# A nanobody against a cysteine dioxygenase family protein

The binder covers a surface of helix, strands and adjoining loops on a cysteine dioxygenase family protein from Actinocorallia. Charged, polar and nonpolar side chains lie close together there.

Target sequence: MTVTATDTGTRALSARARSLAEDSAEWLHRVRLDPQGRWYERLHADADHEVWIISWLPGQSTGFHDHGGSAGAFAVVLGELQEALPEGPDVRTLEGGQVRGFGGHHVHDVRNVSGAPAVSVHVYAPPLSRMNRYDLDESGELVTLRSESAEDW

Starting nanobody: QVQLVESGGGPVEAGGSLRLSCAASGRTGFIDAMAWFRQAPGKEREFLSVLDLNDDSTSIADSVKGRFTMSRDPAKITVYLQMNGLKPEDTAVYYCAAEDDYNSDDYDREEDYDDWGQGTQVTVSS

Predicted complex (target, then binder):
């Protein structure tokens, strides 16, 4: 399977996520909230990319994870989300309308630290096939907690 | 809290070449893209080139295409601007900039860049 520069460049993925967020009226009615964990649903998948929508009640997070070699982007549609990187204590807050793109080796923890629900749309290229989840040891190094495959979602 | 430091500027004769460097330090983990701009006396800042740090793709302004090339050091957050065939009208202060939300629709707008270097002077004599 070959991924083209038009479909997989970080700038192109970010633009796609932004467009999906701008068109959220087409899919926002599908969004649910789940108090037991993040709610998510795949909107689209083809050979080159896939699209997920995710809701986040206050306090819900991903934990540190990678994307199994896929590049990606996400846009916040409602509320706000915070992104943390394993390398340092600094965090980045994304509000409605803002987009985050990243390459195939990116590791981050995304969480809703606000008091209100958030909704985001995520694009990945190629489609997600694996995801490793991590903790940080006492020296700040990533320790793999588990590996997941597309069958787990 | 990103610090950007440009170097490599100076005097050069027309037709000559220079290579500018920009090193980033501090909170560099959120940098998505780095760019070069320039500002000649009495003029607005002009976009020259941008490099996406996630996939190494570049865009370059039509005014310098074929003469200027942007690249990076893969081992660290340092970008370069190779300038060939320099002309007196290239005389300007050259600035490095960084942003944490690179967007293909707005890559040539200085307003979308969060951090800027102090600049390095390039003077091209005829």
């Amino acid at each position: 399977m070959t991924v083209t520069a038009t479909d997989t460049g970080t700038r192109a993925l970010s633009a796609r996520a932004r467009s999906l967020a701008e068109d959220s009226a087409e899919w926002l009615h599908r969004v649910r909230l789940d108090p037991q964990g993040r709610w998510y649903e795949r909107l689209h998948a083809d050979a080159d990319h896939e699209v997920w929508i995710i809701s986040w009640l206050p306090g819900q997070s991903t934990g540190f994870h990678d994307h199994g070699g896929s590049a990606g982007a996400f846009a916040v549609v409602l509320g706000e989300l915070q992104e943390a990187l394993p390398e340092g204590p600094d965090v980045r807050t994304l509000e409605g309308g803002q987009v985050r793109g990243f390459g195939g080796h990116h590791v981050h923890d995304v969480r809703n630290v606000s008091g209100a629900p958030a909704v985001s749309v995520h694009v990945y290229a190629p489609p997600l096939s694996r995801m490793n989840r991590y903790d940080l040891d006492e020296s700040g190094e990533l320790v793999t907690l588990r590996s997941e495959s597309a069958e787990d979602w | 809290q990103v610090q950007l430091v440009e170097s490599g500027g100076g005097p050069v004769e027309a037709g000559g070449s220079l290579r500018l460097s920009c090193a980033a330090s501090g909170r560099t983990g959120f940098i998505d893209a780095m760019a070069w701009f320039r500002q000649a006396p009495g003029k607005e800042r002009e976009f020259l080139s941008v490099l996406d740090l996630n996939d190494d793709s570049t865009s370059i302004a039509d005014s310098v295409k074929g003469r200027f090339t942007m690249s990076r050091d893969p081992a660290k957050i340092t970008v370069y601007l190779q300038m060939n065939g320099l002309k007196p009208e290239d005389t300007a202060v050259y600035y490095c900039a960084a942003e944490d939300d690179y967007n293909s629709d707005d890559y040539d707008r200085e307003e979308d860049y969060d951090d800027w270097g102090q600049g390095t002077q390039v003077t091209v004599s005829s």

Structures and outcomes alike come from computational prediction, and none is measured. Each variant is made from and compared with the template, the best design so far. Numbering is sequential along each chain and follows no antibody scheme.

## The binder's CDR loops

The starting design, which is the first template, has no reliably predicted binding mode. Tyrosine in place of its Asp100, in CDR3, ranks worse. An aromatic ring replaces a negative charge, but there are no trustworthy contacts to explain the result.

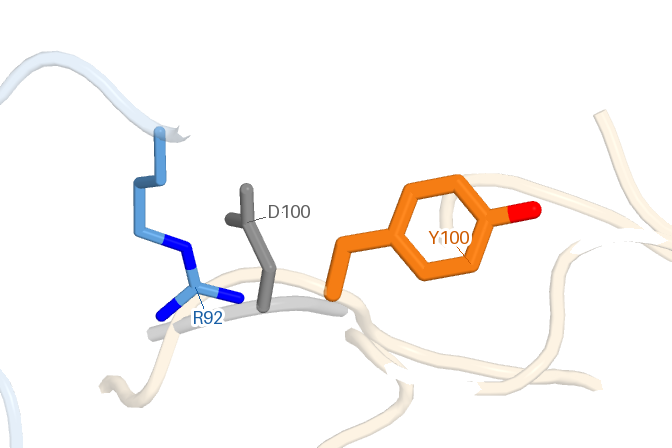
Tyrosine in place of binder Asp100 near target Arg92, with the old side chain gray, the new one orange and target residues blue. Each close-up shows one of several predicted models, with close polar atoms joined by dashes; the description keeps to bonds found in a majority of the models.

In CDR2, tyrosine in place of Asn54 is predicted to be deleterious. The larger side chain leaves the binder's placement uncertain.

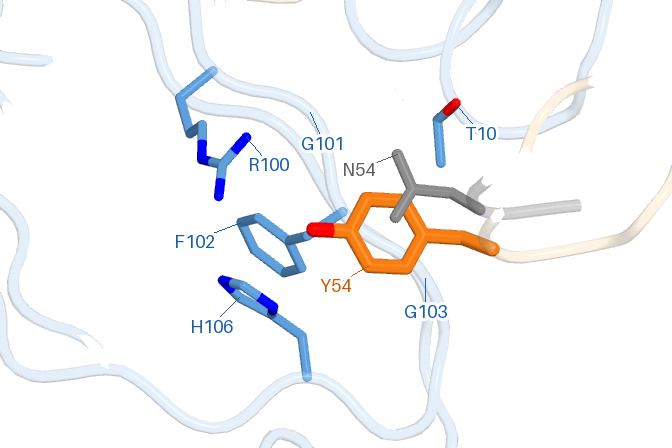
Tyrosine in place of Asn54, with target Thr10, Gly101 and Phe102.

Alanine in place of the neighboring Asp55 ranks worse. Removing this carboxylate yields no defined interface.

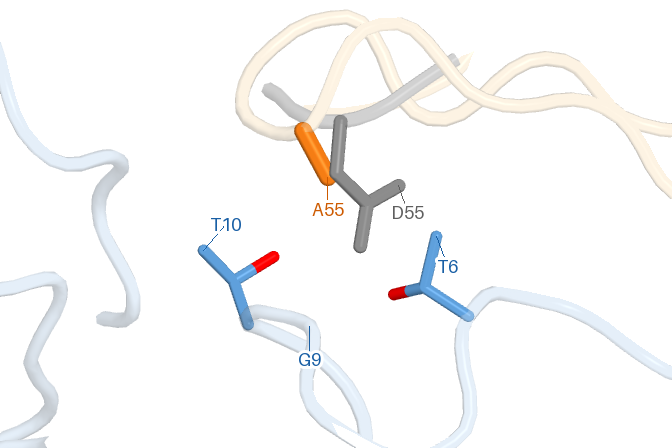
Alanine in place of Asp55, with target Thr6, Gly9 and Thr10.

Tyrosine in place of Asp55, with glutamate in place of Tyr102 in CDR3, is predicted to be deleterious. In effect the two loops trade an acid and a ring, and docking remains unresolved.

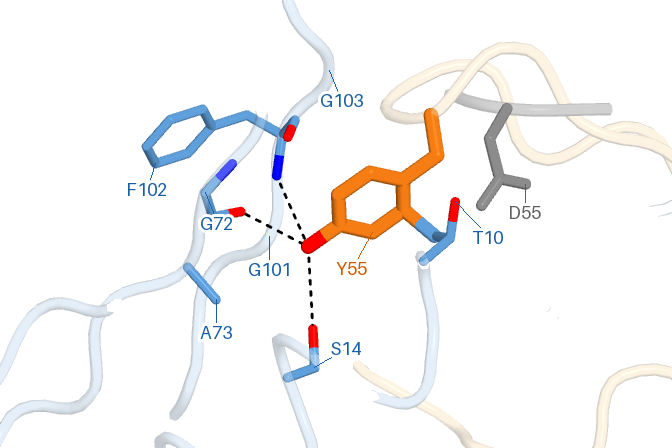
Tyrosine in place of Asp55, with target Thr10, Ser14 and Phe102.

A variant with asparagine in place of Asp32, in CDR1, and alanine in place of Asp55 ranks worse. It sheds two negative charges without settling on a site.

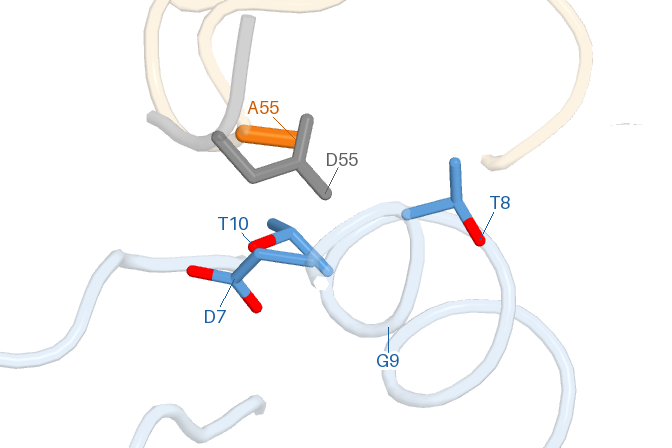
Alanine in place of Asp55, with target Asp7 through Thr10.

Glutamine in place of Asp52, in CDR2, is predicted to be deleterious. The longer, neutral side chain gives no dependable contacts to interpret.

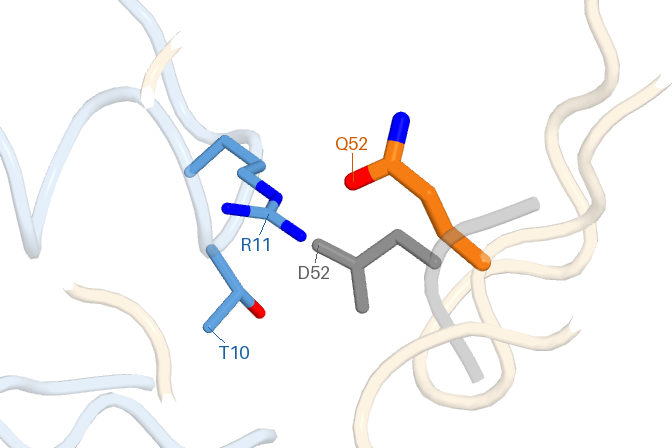
Glutamine in place of Asp52, with target Thr10 and Arg11.

Threonine in place of Asp55, combined with tyrosine in place of Asp101 in CDR3, ranks worse. The binding mode is still uncertain, and the starting design remains the template.

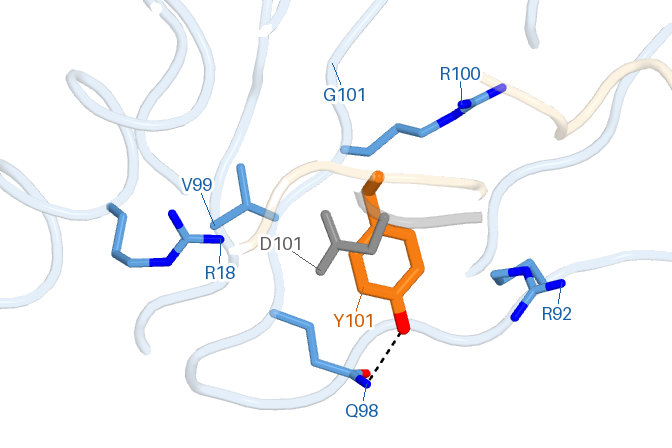
Tyrosine in place of Asp101, with target Arg18, Arg92 and Gln98.

Glutamate in place of Asp101 ranks far better. The binder now adopts a well-defined pose, in which its Glu101 hydrogen-bonds to Gln98 on a target strand. The charge is unchanged and the side chain is one methylene longer, so added reach is a plausible cause. This variant becomes the template.

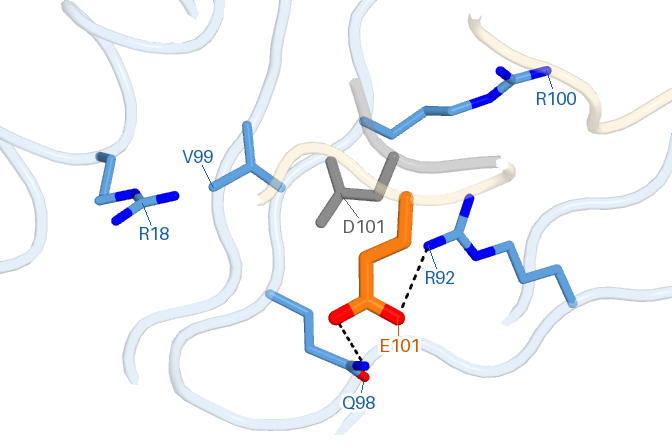
Glutamate in place of Asp101, with target Arg18, Gln98 and Val99.

## Between the target's strands and helix

Glutamine in place of binder Asp32 is predicted to stabilize the complex greatly. The aspartate forms a salt bridge with Arg11 on the target helix, whereas the glutamine lies against target Arg100 and Gly101 and hydrogen-bonds to the Gly101 backbone. Binder Phe30 gains packing and a backbone hydrogen bond with target Arg100, and binder Asn54 also bonds to the Gly101 backbone. In exchange, binder Tyr102 loses packing against target Arg18 and Val99, and binder Asn103 loses its backbone bond to Arg18. An amide, which can both donate and accept hydrogen bonds, may suit this strand better than an acid. The mutation is carried forward.

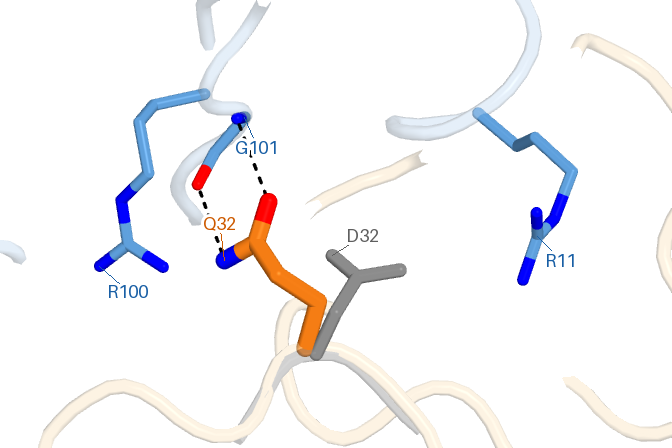
Glutamine in place of Asp32, with target Arg11, Arg100 and Gly101.

Leucine in place of Phe30 in CDR1, together with arginine in place of Glu99 in CDR3, ranks far worse, and the binder can no longer be placed reliably. In the template, Phe30 nestles among target Glu83, Leu85, Asp90, Val91, Arg92 and Arg100, while Glu99 forms a salt bridge with target Arg11. Leucine may fill the ring's site poorly, and arginine may repel Arg11, but the two effects cannot be separated.

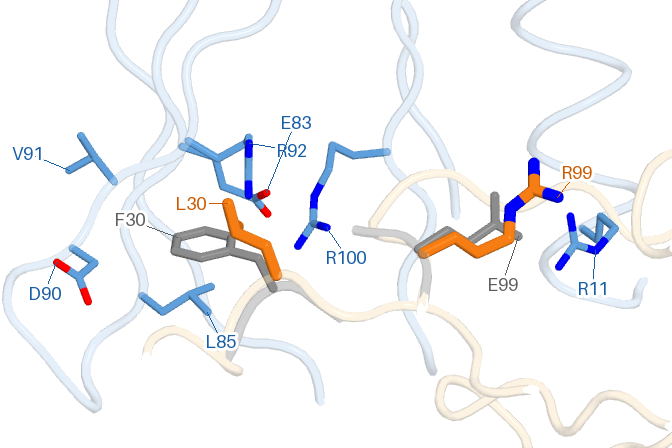
Leucine in place of Phe30 and arginine in place of Glu99, laid onto the template's pose, with target Arg11, Leu85, Arg92 and Arg100.

Phenylalanine in place of binder Asp52 is predicted to be strongly deleterious. The aspartate only grazes target Thr10 and Arg11, yet the variant loses the defined pose. Such light contact does not explain so large an effect, though there may be little room here for a rigid ring.

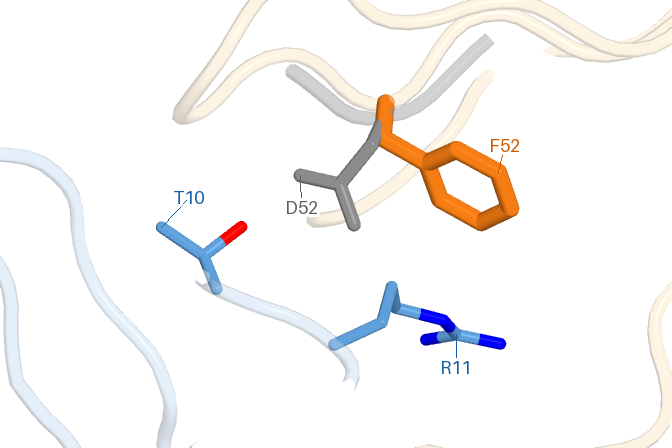
Phenylalanine in place of Asp52, with target Thr10 and Arg11.

## Along the target helix

Proline in place of Ser104, in CDR3, is predicted to destabilize the complex severely. The serine's backbone hydrogen bond to target Arg18 gives way to packing against target Ser14, Ala15 and Arg18. Binder Gln32 gains a hydrogen bond to target Arg100, but binder Phe30 loses its packing and backbone bond there, and binder Asp100 stops packing against target Arg92. Proline's constrained backbone may shift how the whole binder sits.

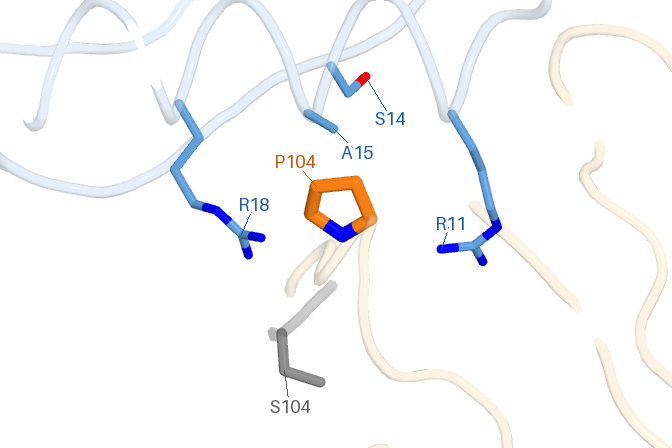
Proline in place of Ser104, with the old binder laid onto the new pose beside target Ser14, Ala15 and Arg18.

Tryptophan in place of Ser104 ranks far worse. The indole rests against target Ala15 and Arg18, without the serine's backbone bond. Binder Phe30 again loses its hold on target Arg100, and the salt bridge from binder Glu99 to target Arg11 breaks. Both replacements of this serine seem to gain local packing at the expense of contacts farther away.

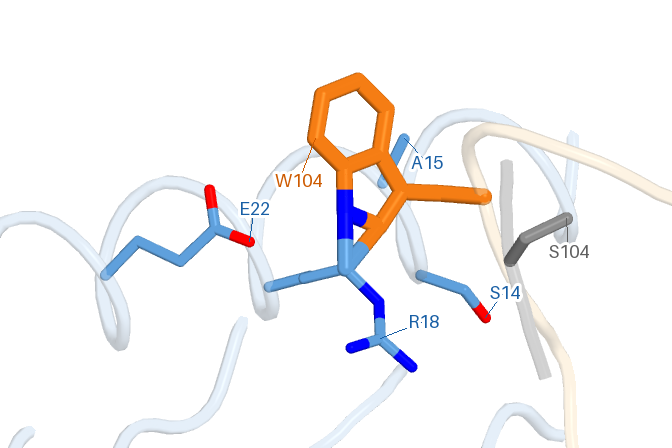
Tryptophan in place of Ser104, with target Ala15, Arg18 and Glu22.

Lysine in place of Asn103, with leucine in place of Asp105, both in CDR3, is predicted to be beneficial. Binder residue 103 only brushes target Arg18 in either form. Asp105 contacts target Ala15 and forms a salt bridge with Arg18, whereas Leu105 lies against target Ala12 and Ala15. Binder Glu101 takes up a salt bridge with Arg18, and the backbone bond of binder Ser104 moves from Arg18 to target Arg11, which loses its bond to the binder's Asp106 backbone. Leucine plausibly suits the nonpolar alanine patch, although neither mutation is tested alone. Both enter the template.

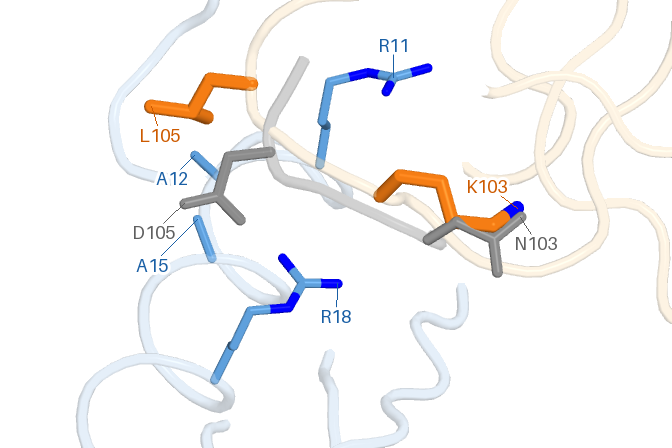
Lysine in place of Asn103 and leucine in place of Asp105, with target Arg11, Ala12, Ala15 and Arg18.

Glutamate in place of binder Asp52, with leucine in place of Tyr102, is predicted to be neutral. Residue 52 exchanges a hydrogen bond to target Thr10 for packing and a salt bridge with target Arg11. Leucine preserves the tyrosine's contacts with target Thr10, Arg11 and Ser14 and its backbone bond to Arg18. Binder Asp100 gains a backbone bond to target Arg92, while binder Phe30, Asn54 and Asp55 lose contacts with target Glu83, Gly101 and Thr10, respectively. Gains and losses appear to cancel, and the template is unchanged.

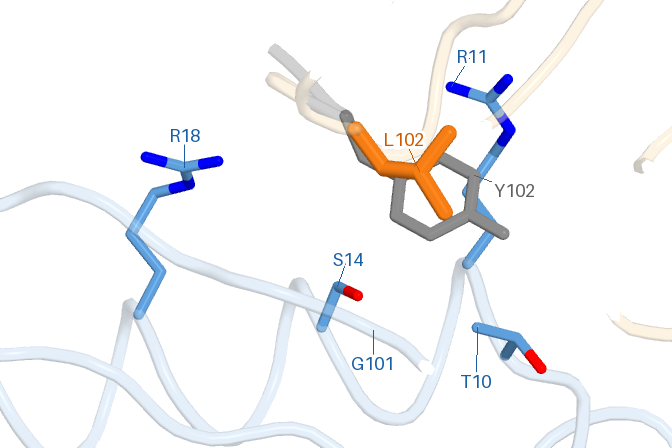
Leucine in place of Tyr102, with target Thr10, Arg11, Ser14 and Arg18.

## The target's N-terminus and the interface rim

Glutamine in place of Asp106, in CDR3, ranks about the same and is not kept. The aspartate has only marginal contact with target Arg11. The glutamine bonds to that residue through its backbone and touches target Thr2, possibly too flexible a partner to add much.

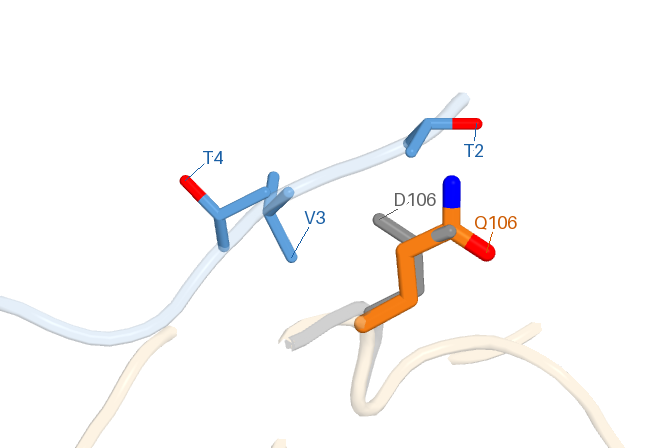
Glutamine in place of Asp106, with target Thr2, Val3 and Thr4.

Aspartate in place of binder Gln32, with valine in place of Leu105, is predicted to destabilize the complex. Residue 32 gives up target Gly101 for a salt bridge with target Arg100. Valine leaves the alanine patch for target Thr4 and a backbone bond with Ala5. Binder Tyr107 gains contacts with target Val3 and Ala5, and binder Asp100 a backbone bond to target Arg92, but binder Phe30 loses target Glu83 and Arg100. The new contacts apparently fail to offset the losses, and either mutation could be responsible.

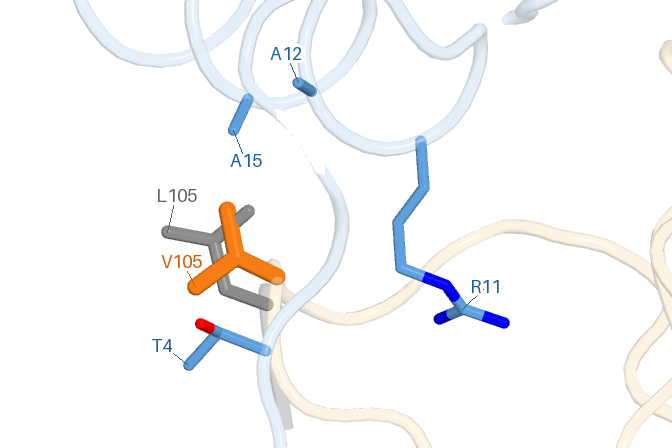
Valine in place of Leu105, with target Thr4, Ala12 and Ala15.

Methionine in place of Gly29, in CDR1, is predicted to be neutral. Glycine scarcely reaches target Leu85 and Arg100, whereas methionine packs against Leu85. That gain may be balanced by lost packing of binder Arg27 on target Asp90 and of binder Phe30 on target Glu83. The template keeps its glycine.

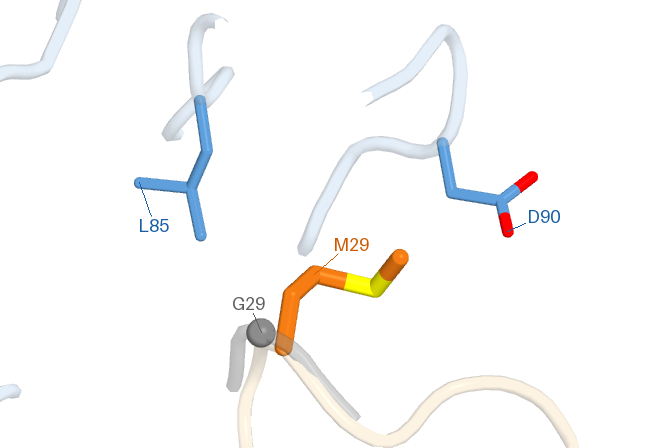
Methionine in place of Gly29, with target Leu85 and Asp90.

## The whole interface

The best design has glutamine in place of Asp32, glutamate in place of Asp101, lysine in place of Asn103 and leucine in place of Asp105. It ranks far better than the start, and its interface is predicted with confidence.

Final sequence: QVQLVESGGGPVEAGGSLRLSCAASGRTGFIQAMAWFRQAPGKEREFLSVLDLNDDSTSIADSVKGRFTMSRDPAKITVYLQMNGLKPEDTAVYYCAAEDEYKSLDYDREEDYDDWGQGTQVTVSS

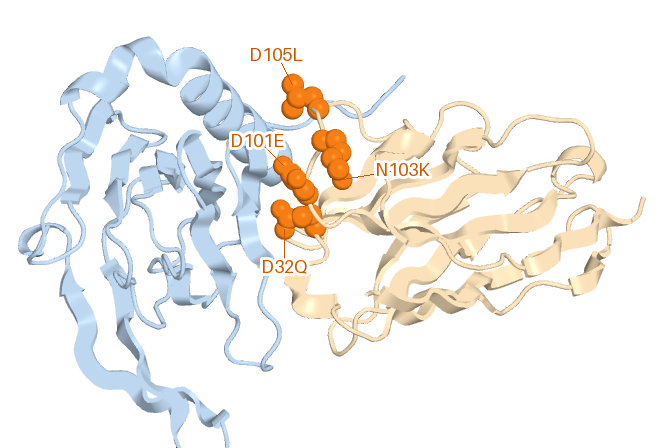
The final complex, with the target pale blue, the binder pale orange and side chains that differ from the start as orange spheres.

The predictions favor a binder that holds the target's strands and helix together. Acidic CDR3 residues meet the target's arginines: binder Glu99 pairs with Arg11, Asp100 with Arg92 and Glu101 with Arg18. The clearest single gains come from the longer acid at binder position 101 and from glutamine at 32, which reaches the backbone of target Gly101.

The favored design also seats the ring of Phe30 among the strands and lays Leu105 on target Ala12 and Ala15, though both positions are changed only in paired mutations. Polar CDR2 residues at 52, 54 and 55 surround target Thr10. Binder position 102 packs on the helix as tyrosine or, alongside Glu52, as leucine.

The predictions disfavor proline or tryptophan at binder position 104, phenylalanine at 52, and leucine at 30 combined with arginine at 99. Added contacts at the rim bring no predicted benefit, and variants that pull binder Phe30 away from target Arg100 consistently rank worse.